# Editing an antibody Fv against proteasome assembly chaperone 3

The starting design is an antibody Fv set against proteasome assembly chaperone 3 from Nitrososphaerota, possibly a single domain of it. Its light chain (LC) lies across the target's helices, while its heavy chain (HC) meets the neighbouring loops and strands. All structures and binding effects described here are computed, not measured.

Target sequence: MSSSDHRTIAVETENRKFDVKILKYENAFFISISEGPSRLGGMIISIGSGPSPSSSEIIPTRQDSLFLKLISQKMASEIRGLCIVSLSVQHELGAGPSKVLIEKITEAIRS

Starting design: VH: EVQLVESGGGLVKPGGSLRLSCAASGFTISNRYMNWVRQAPGKGLEWVGRIKDKASGYPTDYAAPVKGRFTISRDDSKNTLYLQMNSLKSEDTAVYYCTTDLGNPYSEDDREYWGQGTLVTVSS VL: QSVLTQPPSVSGAPGQRVTISCTGSSSIIALFTSIYWYQQLPGTAPKLIIYGDYKRPSGVPDRFSASKSGPSASLAITGLQAEDEADYYCQSADISNLDTVVFGTGTKVTVL

Structure prediction before any mutation:
Amino acid sequence: MSSSDHRTIAVETENRKFDVKILKYENAFFISISEGPSRLGGMIISIGSGPSPSSSEIIPTRQDSLFLKLISQKMASEIRGLCIVSLSVQHELGAGPSKVLIEKITEAIRS
Amino acid sequence: EVQLVESGGGLVKPGGSLRLSCAASGFTISNRYMNWVRQAPGKGLEWVGRIKDKASGYPTDYAAPVKGRFTISRDDSKNTLYLQMNSLKSEDTAVYYCTTDLGNPYSEDDREYWGQGTLVTVSS
Amino acid sequence: QSVLTQPPSVSGAPGQRVTISCTGSSSIIALFTSIYWYQQLPGTAPKLIIYGDYKRPSGVPDRFSASKSGPSASLAITGLQAEDEADYYCQSADISNLDTVVFGTGTKVTVL
């Protein structure tokens, strides 16, 4: 039986399947999103300190860097703390999968 | 008791300059993002700009109407935030508030603090 | 720059519920940013009453609540009291420049 401190969810959209792993700490989230193999990829940390948290790239990537910044800042604000997000995908997300991922992760964090 | 106290407001002619100060007491600003927010008489709130903390290297960001004319700085050893306002225009007339963000995750202080504001009037 | 539009005023009798909408100029603002709500009593500095879309800081009564639906965020005040007569502002990061912040246009709540 998993504790409420970690969850795995599957997100399917536009014939793509993403595995999302969420670790919750008292003051932080660590979220990994992978498509296909379970790997870490581009990675960012954000600190939730008002509407414009501080972000730093841990593993830089050109693809989906805005998505990484948006989701990590949103979740860091949600917990009023830290959020690390890793993204490993086969090709860029695009607007559709990005929207679905944010919606499903937000729903999971708030449940 | 926590306080943010703005000072340095007053009457200035268009094209002039003013320097506002915001002194913090009862907490330290060193790990906080600090903001300036203004409110023209009878109008809504307008974000002016923000300076991040020491760990981030003190980067600043500004709203478009003030960018290039206003400069935010801080002196963490004096627990004080500053706003240098140059090339002032009549549309800069407002009460200017300093404020913190919420506390960061390394701090037990999770409150957003606001000063009571200082009035700047730009009039010929 | 993004714009957060609010109704200029709403009113209600004591004990009633009022809601204040906050609609972004882009329909995705509500999805992608965190929405904050501020109360400004007459003659005073603003006070944060909602952060992270729905959470209340310590000391804010639970009759204040907030939510998002579609392109809009909403603040609700239940059990309206005379002391709730104030101006209310939503706030978010500007999605076109996440290093900057925008306030909503503001809503005056009148208690009848």

Numbering is sequential along each chain. Binder residues carry HC or LC, and unprefixed residues belong to the target. LC Phe32 rests on Leu70 and Ile102, LC Asp53 forms salt bridges with Lys74 and Arg110, and CDR-H3 reaches Ser49 and Arg80. Each trial is compared with the template, the best design so far.

## Trial 1: LC threonine 33 to serine, LC aspartate 99 to tyrosine

LC Thr33, in CDR-L1, hydrogen-bonds through its backbone to Lys74, and LC Asp99, in CDR-L3, grazes Lys69. The predicted verdict on these edits is greatly reduced binding. No reliable pose emerges, so the cause is uncertain, though tyrosine does remove a negative charge near a lysine. The template stands.

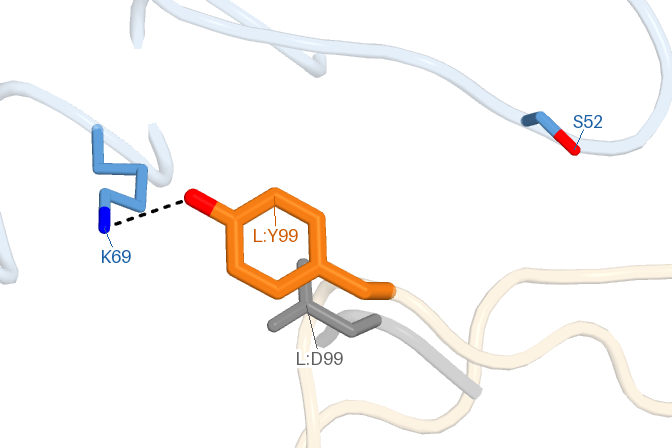
LC aspartate 99 to tyrosine near Ser52 and Lys69, with the old side chain gray, the new one orange and target residues blue. Dashes in these pictures mark polar contacts in a single prediction; some don't hold up in repeat predictions, and the text doesn't count them.

## Trial 2: LC isoleucine 28 to leucine, LC proline 57 to leucine

Neither LC Ile28 (CDR-L1) nor LC Pro57 (CDR-L2) contacts the target consistently. In this binder, the pair greatly boosts predicted binding. LC Leu28 settles against Ala95 and Lys99, and HC Tyr106 gains contact with Asn27, while LC Leu57 finds no steady partner. Leucine's branching may fit the helix surface better, but neither edit is tested alone. Both enter the template.

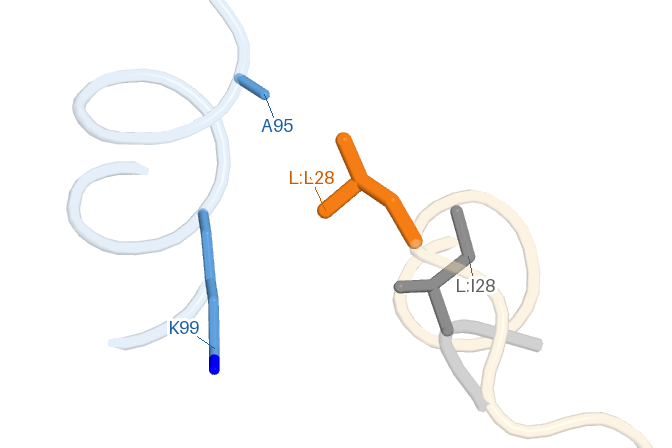
LC isoleucine 28 to leucine beside Ala95 and Lys99.

## Trial 3: HC tyrosine 33 to phenylalanine, LC glycine 52 to glutamine

HC Tyr33, in CDR-H1, hydrogen-bonds to Ser54, and LC Gly52, in CDR-L2, skims Ser77, Glu78 and Arg110. Following these edits, the modelled complex shows severely impaired binding. Its pose is unresolved. Phenylalanine lacks the bonding hydroxyl, and glutamine may crowd the helix. Neither is kept.

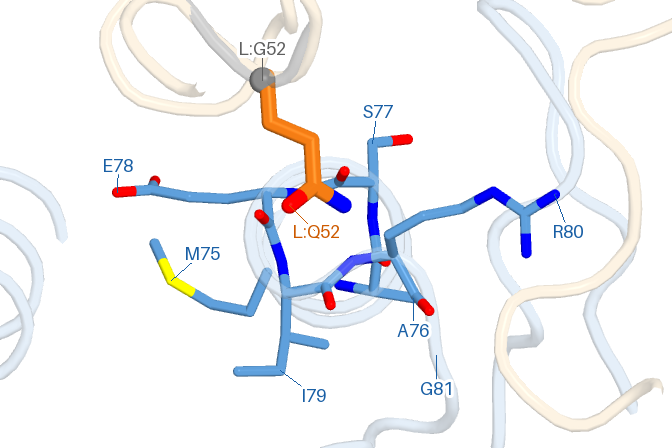
LC glycine 52 to glutamine, overlaid on the earlier pose near Ser77, Glu78 and Arg80.

## Trial 4: LC phenylalanine 32 to isoleucine, LC aspartate 53 to serine

LC Phe32 nestles among Phe67, Leu70, Ile71 and Ile102. LC Asp53 pairs with Lys74 and Arg110, despite the like charge of nearby Glu78. The computed verdict is far weaker binding. LC Ile32 retains only Leu70 and Ile102, and LC Ser53 loses the salt bridges. New hydrogen bonds from CDR-L1 to Lys74 apparently cannot compensate, and the template is retained.

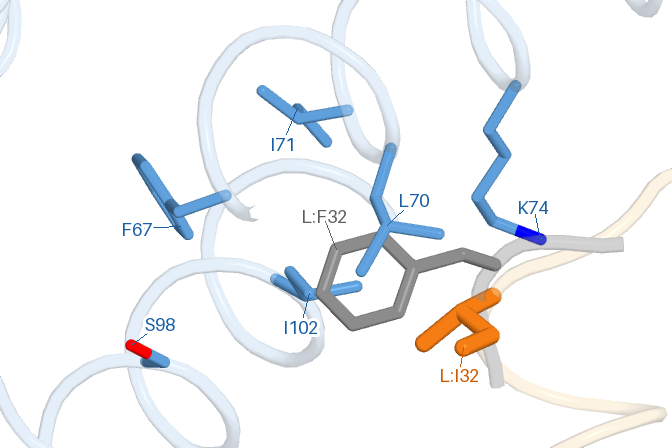
LC phenylalanine 32 to isoleucine among Phe67, Leu70, Ile71 and Ile102.

## Trial 5: HC tyrosine 33 to phenylalanine, HC leucine 102 to proline

HC Tyr33 bonds to Ser54, while HC Leu102, in CDR-H3, makes backbone hydrogen bonds to Ser49 and Arg80 and leans on the latter. These edits are predicted to reduce binding sharply. No dependable pose results. The hydroxyl is again missing, and proline, lacking an amide hydrogen, may disrupt the backbone bonding. Both are discarded.

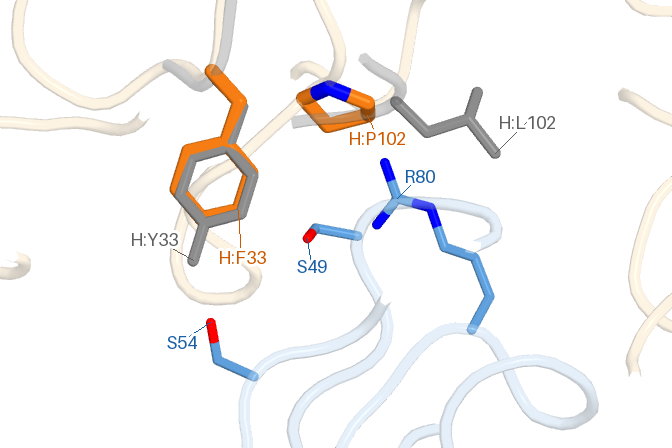
HC leucine 102 to proline and HC tyrosine 33 to phenylalanine, overlaid on the earlier pose with Ser49, Ser54 and Arg80.

## Trial 6: HC tyrosine 106 to arginine, LC serine 34 to glutamate

HC Tyr106, in CDR-H3, lies against Asn27 and Leu82 and hydrogen-bonds to their backbones. LC Ser34, in CDR-L1, brushes Lys74, Ser77 and Glu78. With these edits, the complex shows much poorer predicted binding. Its arrangement is uncertain, but arginine may pack less well than tyrosine, and glutamate could repel Glu78. The template is unchanged.

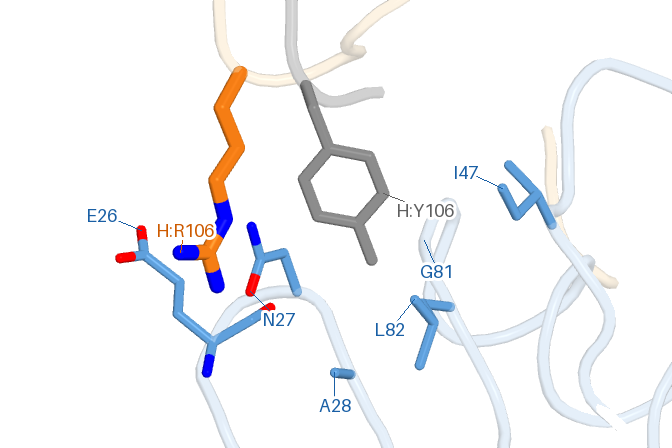
HC tyrosine 106 to arginine, overlaid on the earlier pose near Asn27, Ile47 and Leu82.

## Trial 7: HC leucine 102 to phenylalanine, LC tyrosine 51 to asparagine

HC Leu102 and the framework residue LC Tyr51 both press against Arg80. The verdict is a large predicted loss of binding. The variant cannot be placed with confidence. A bulkier residue on one side and a lost ring on the other may spoil the fit around the arginine. Neither edit is adopted.

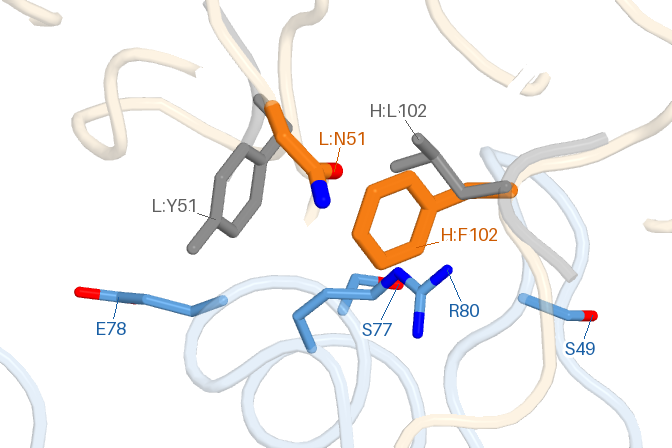
HC leucine 102 to phenylalanine and LC tyrosine 51 to asparagine, overlaid on the earlier pose around Ser49 and Arg80.

## Trial 8: LC leucine 98 to serine, LC aspartate 99 to threonine

In CDR-L3, LC Leu98 makes a backbone hydrogen bond to Ser52, which LC Asp99 only grazes. In this binder, the edits strongly reduce modelled binding. No trustworthy pose forms, and the old contacts do not explain why, since serine could keep a backbone bond. The template stays.

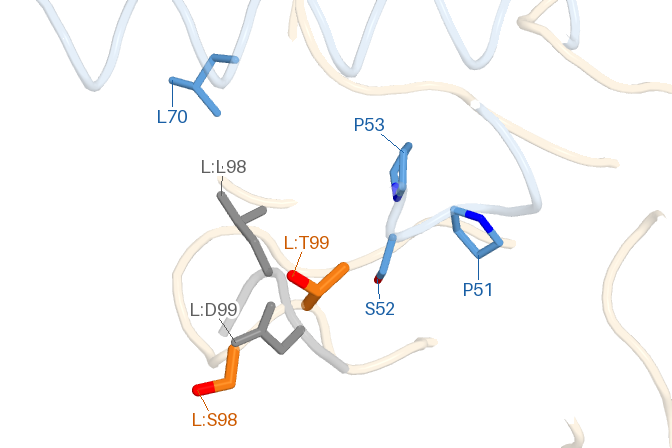
LC leucine 98 to serine and LC aspartate 99 to threonine, overlaid on the earlier pose by Pro51, Ser52 and Leu70.

## Trial 9: HC proline 105 to valine, LC isoleucine 95 to proline

HC Pro105, in CDR-H3, touches Ile47, Arg80 and Gly81, whereas LC Ile95, in CDR-L3, has no lasting target contact. Following these edits, the complex shows greatly improved predicted binding. HC Val105 meets Asn27, LC Pro95 stays clear of the target, and LC Ile29 gains Leu70. HC Leu102 and HC Tyr106 lose backbone-directed hydrogen bonds, so contacts hardly explain the gain; altered loop shape might. Both edits are carried forward.

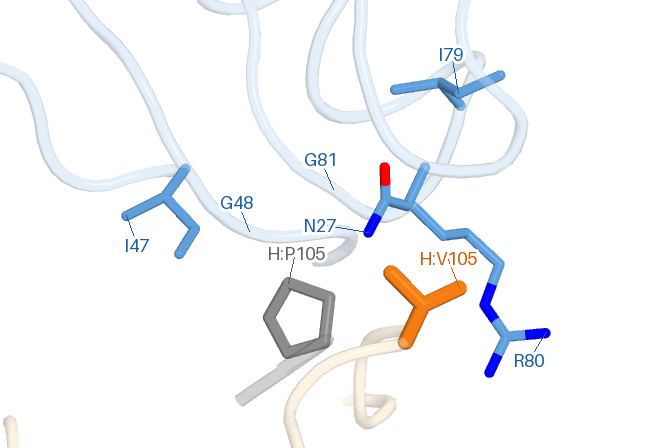
HC proline 105 to valine near Asn27, Ile47, Arg80 and Gly81.

## Trial 10: HC tyrosine 106 to glutamine, LC threonine 33 to aspartate

HC Tyr106 now rests on Ile47, and LC Thr33 bonds through its backbone to Lys74. The modelled verdict is greatly reduced binding. HC Gln106 loses steady contact, and LC Asp33 merely brushes Lys74 without forming a salt bridge. Losing both the packing and the bond probably costs the variant, which is set aside.

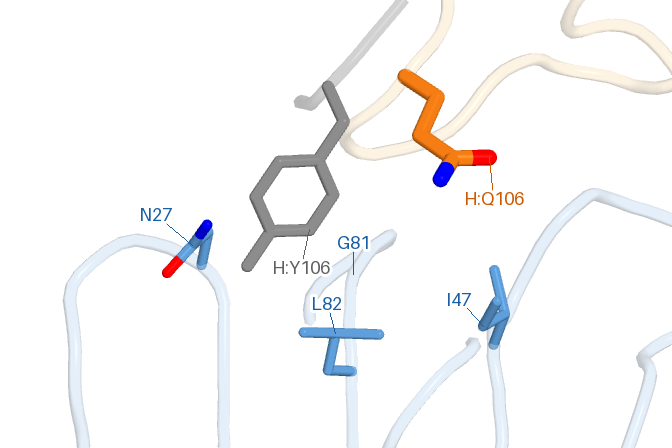
HC tyrosine 106 to glutamine near Asn27, Ile47 and Leu82.

## Trial 11: HC tyrosine 106 to phenylalanine, LC phenylalanine 32 to leucine

HC Tyr106 contacts Ile47, and LC Phe32 fills the hydrophobic patch between the helices. This pair is predicted to reduce binding. HC Phe106 moves to Asn27, Gly81 and Leu82, while LC Leu32 gains Lys74 but loses Phe67. Both remain engaged, which may explain why the loss is not larger. The template holds.

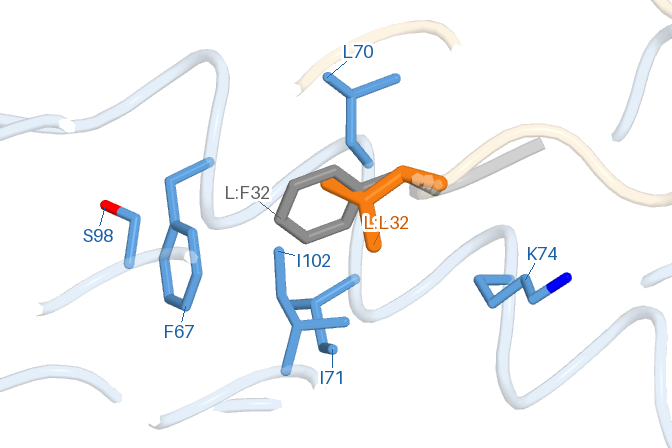
LC phenylalanine 32 to leucine among Phe67, Leu70, Ile71, Lys74 and Ile102.

## Trial 12: LC phenylalanine 32 to leucine, LC tyrosine 36 to asparagine

LC Phe32 occupies the same patch. LC Tyr36, also in CDR-L1, covers Gly50 and Pro51 and hydrogen-bonds to the Gly50 backbone. After these edits, the computed complex shows severely impaired binding. LC Leu32 reaches only Leu70 and Ile102, and LC Asn36 scarcely meets Gly50. The smaller side chains probably leave gaps, and neither is kept.

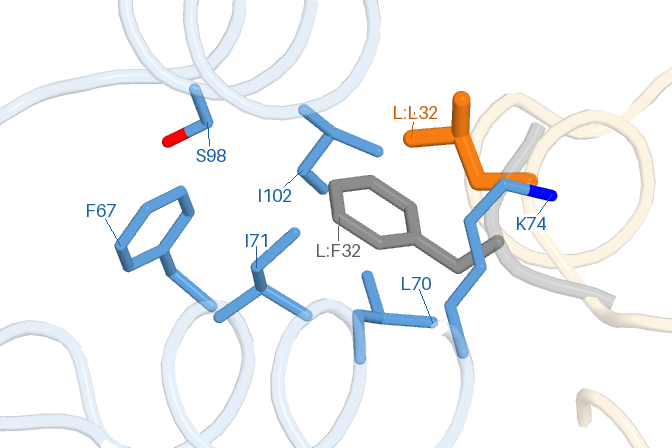
LC phenylalanine 32 to leucine, shown with Phe67, Leu70, Ile71 and Ile102.

## Trial 13: HC leucine 102 to isoleucine, HC asparagine 104 to valine

HC Leu102 bonds through its backbone to Ser49 and leans on Arg80. HC Asn104 lightly touches residues 47 to 49 of the target and Arg80. The predicted verdict is improved binding. HC Ile102 keeps its predecessor's contacts and adds packing against Ser49, while HC Val104 meets Leu82. This nonpolar contact plausibly outweighs the packing lost at Gly50 and Pro51. Both edits join the template.

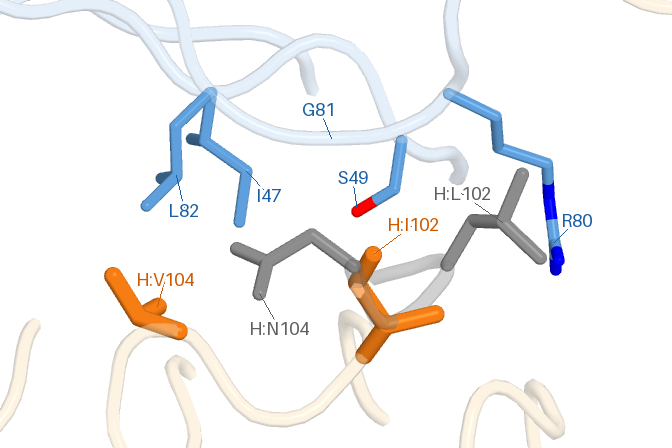
HC leucine 102 to isoleucine and HC asparagine 104 to valine near Ser49, Arg80 and Leu82, with the old binder overlaid on the new pose.

## Trial 14: LC glycine 52 to histidine, LC valine 101 to histidine

LC Gly52 skims Ser77, Glu78 and Arg110, and LC Val101, in CDR-L3, rests on Ser52. In this binder, the edits reduce expected binding. LC His52 hydrogen-bonds to Lys74 and Glu78, and LC His101 to Ser52, but the pose shifts and HC Asn35 and HC Trp47 lose Ser52. The added bulk may displace the binder despite the new bonds. The template is retained.

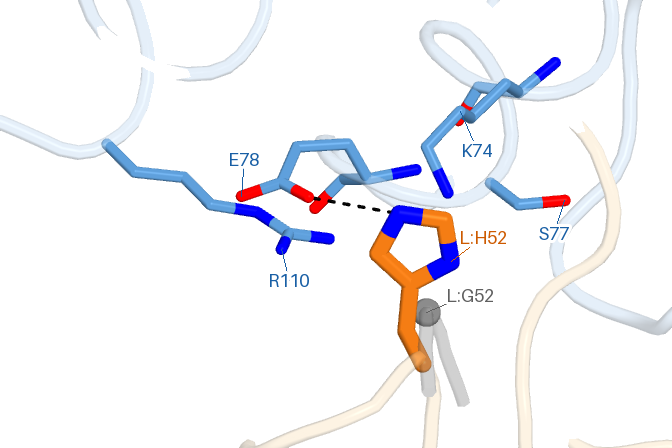
LC glycine 52 to histidine beside Lys74, Ser77, Glu78 and Arg110.

## The final design and what the target asks of a binder

The best design combines the edits of trials 2, 9 and 13. It is predicted to bind far better than the start, with a confidently modelled interface.

Final design: VH: EVQLVESGGGLVKPGGSLRLSCAASGFTISNRYMNWVRQAPGKGLEWVGRIKDKASGYPTDYAAPVKGRFTISRDDSKNTLYLQMNSLKSEDTAVYYCTTDIGVVYSEDDREYWGQGTLVTVSS VL: QSVLTQPPSVSGAPGQRVTISCTGSSSLIALFTSIYWYQQLPGTAPKLIIYGDYKRLSGVPDRFSASKSGPSASLAITGLQAEDEADYYCQSADPSNLDTVVFGTGTKVTVL

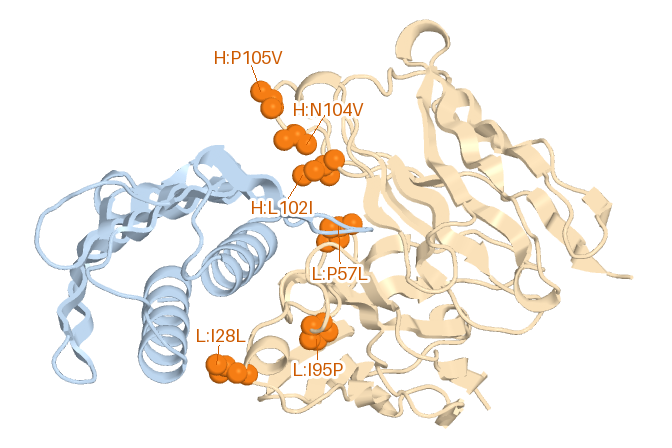
The final complex, with the target pale blue, the binder pale orange and side chains that differ from the start as orange spheres.

Because the edits come in pairs, individual preferences remain inferences. On the helices, the predictions favor hydrophobic side chains: LC Phe32 against Leu70 and Ile102, LC Leu28 against Ala95 and Lys99, and LC Leu98 against Leu66 and Leu70. They also favor acidic partners for basic residues, with LC Asp53 at Lys74 and Arg110, LC Asp99 at Lys69, and HC Asp110 at Arg80.

Around Ser49, Arg80 and Leu82, branched aliphatic residues at HC 102 and 104 fare well, as does valine at neighbouring HC 105. The predictions favor keeping tyrosine at HC 33, HC 106, LC 36 and LC 51, and threonine at LC 33. They argue against shrinking LC Phe32, removing the acidic partners, placing proline or phenylalanine at HC 102, or enlarging LC Gly52.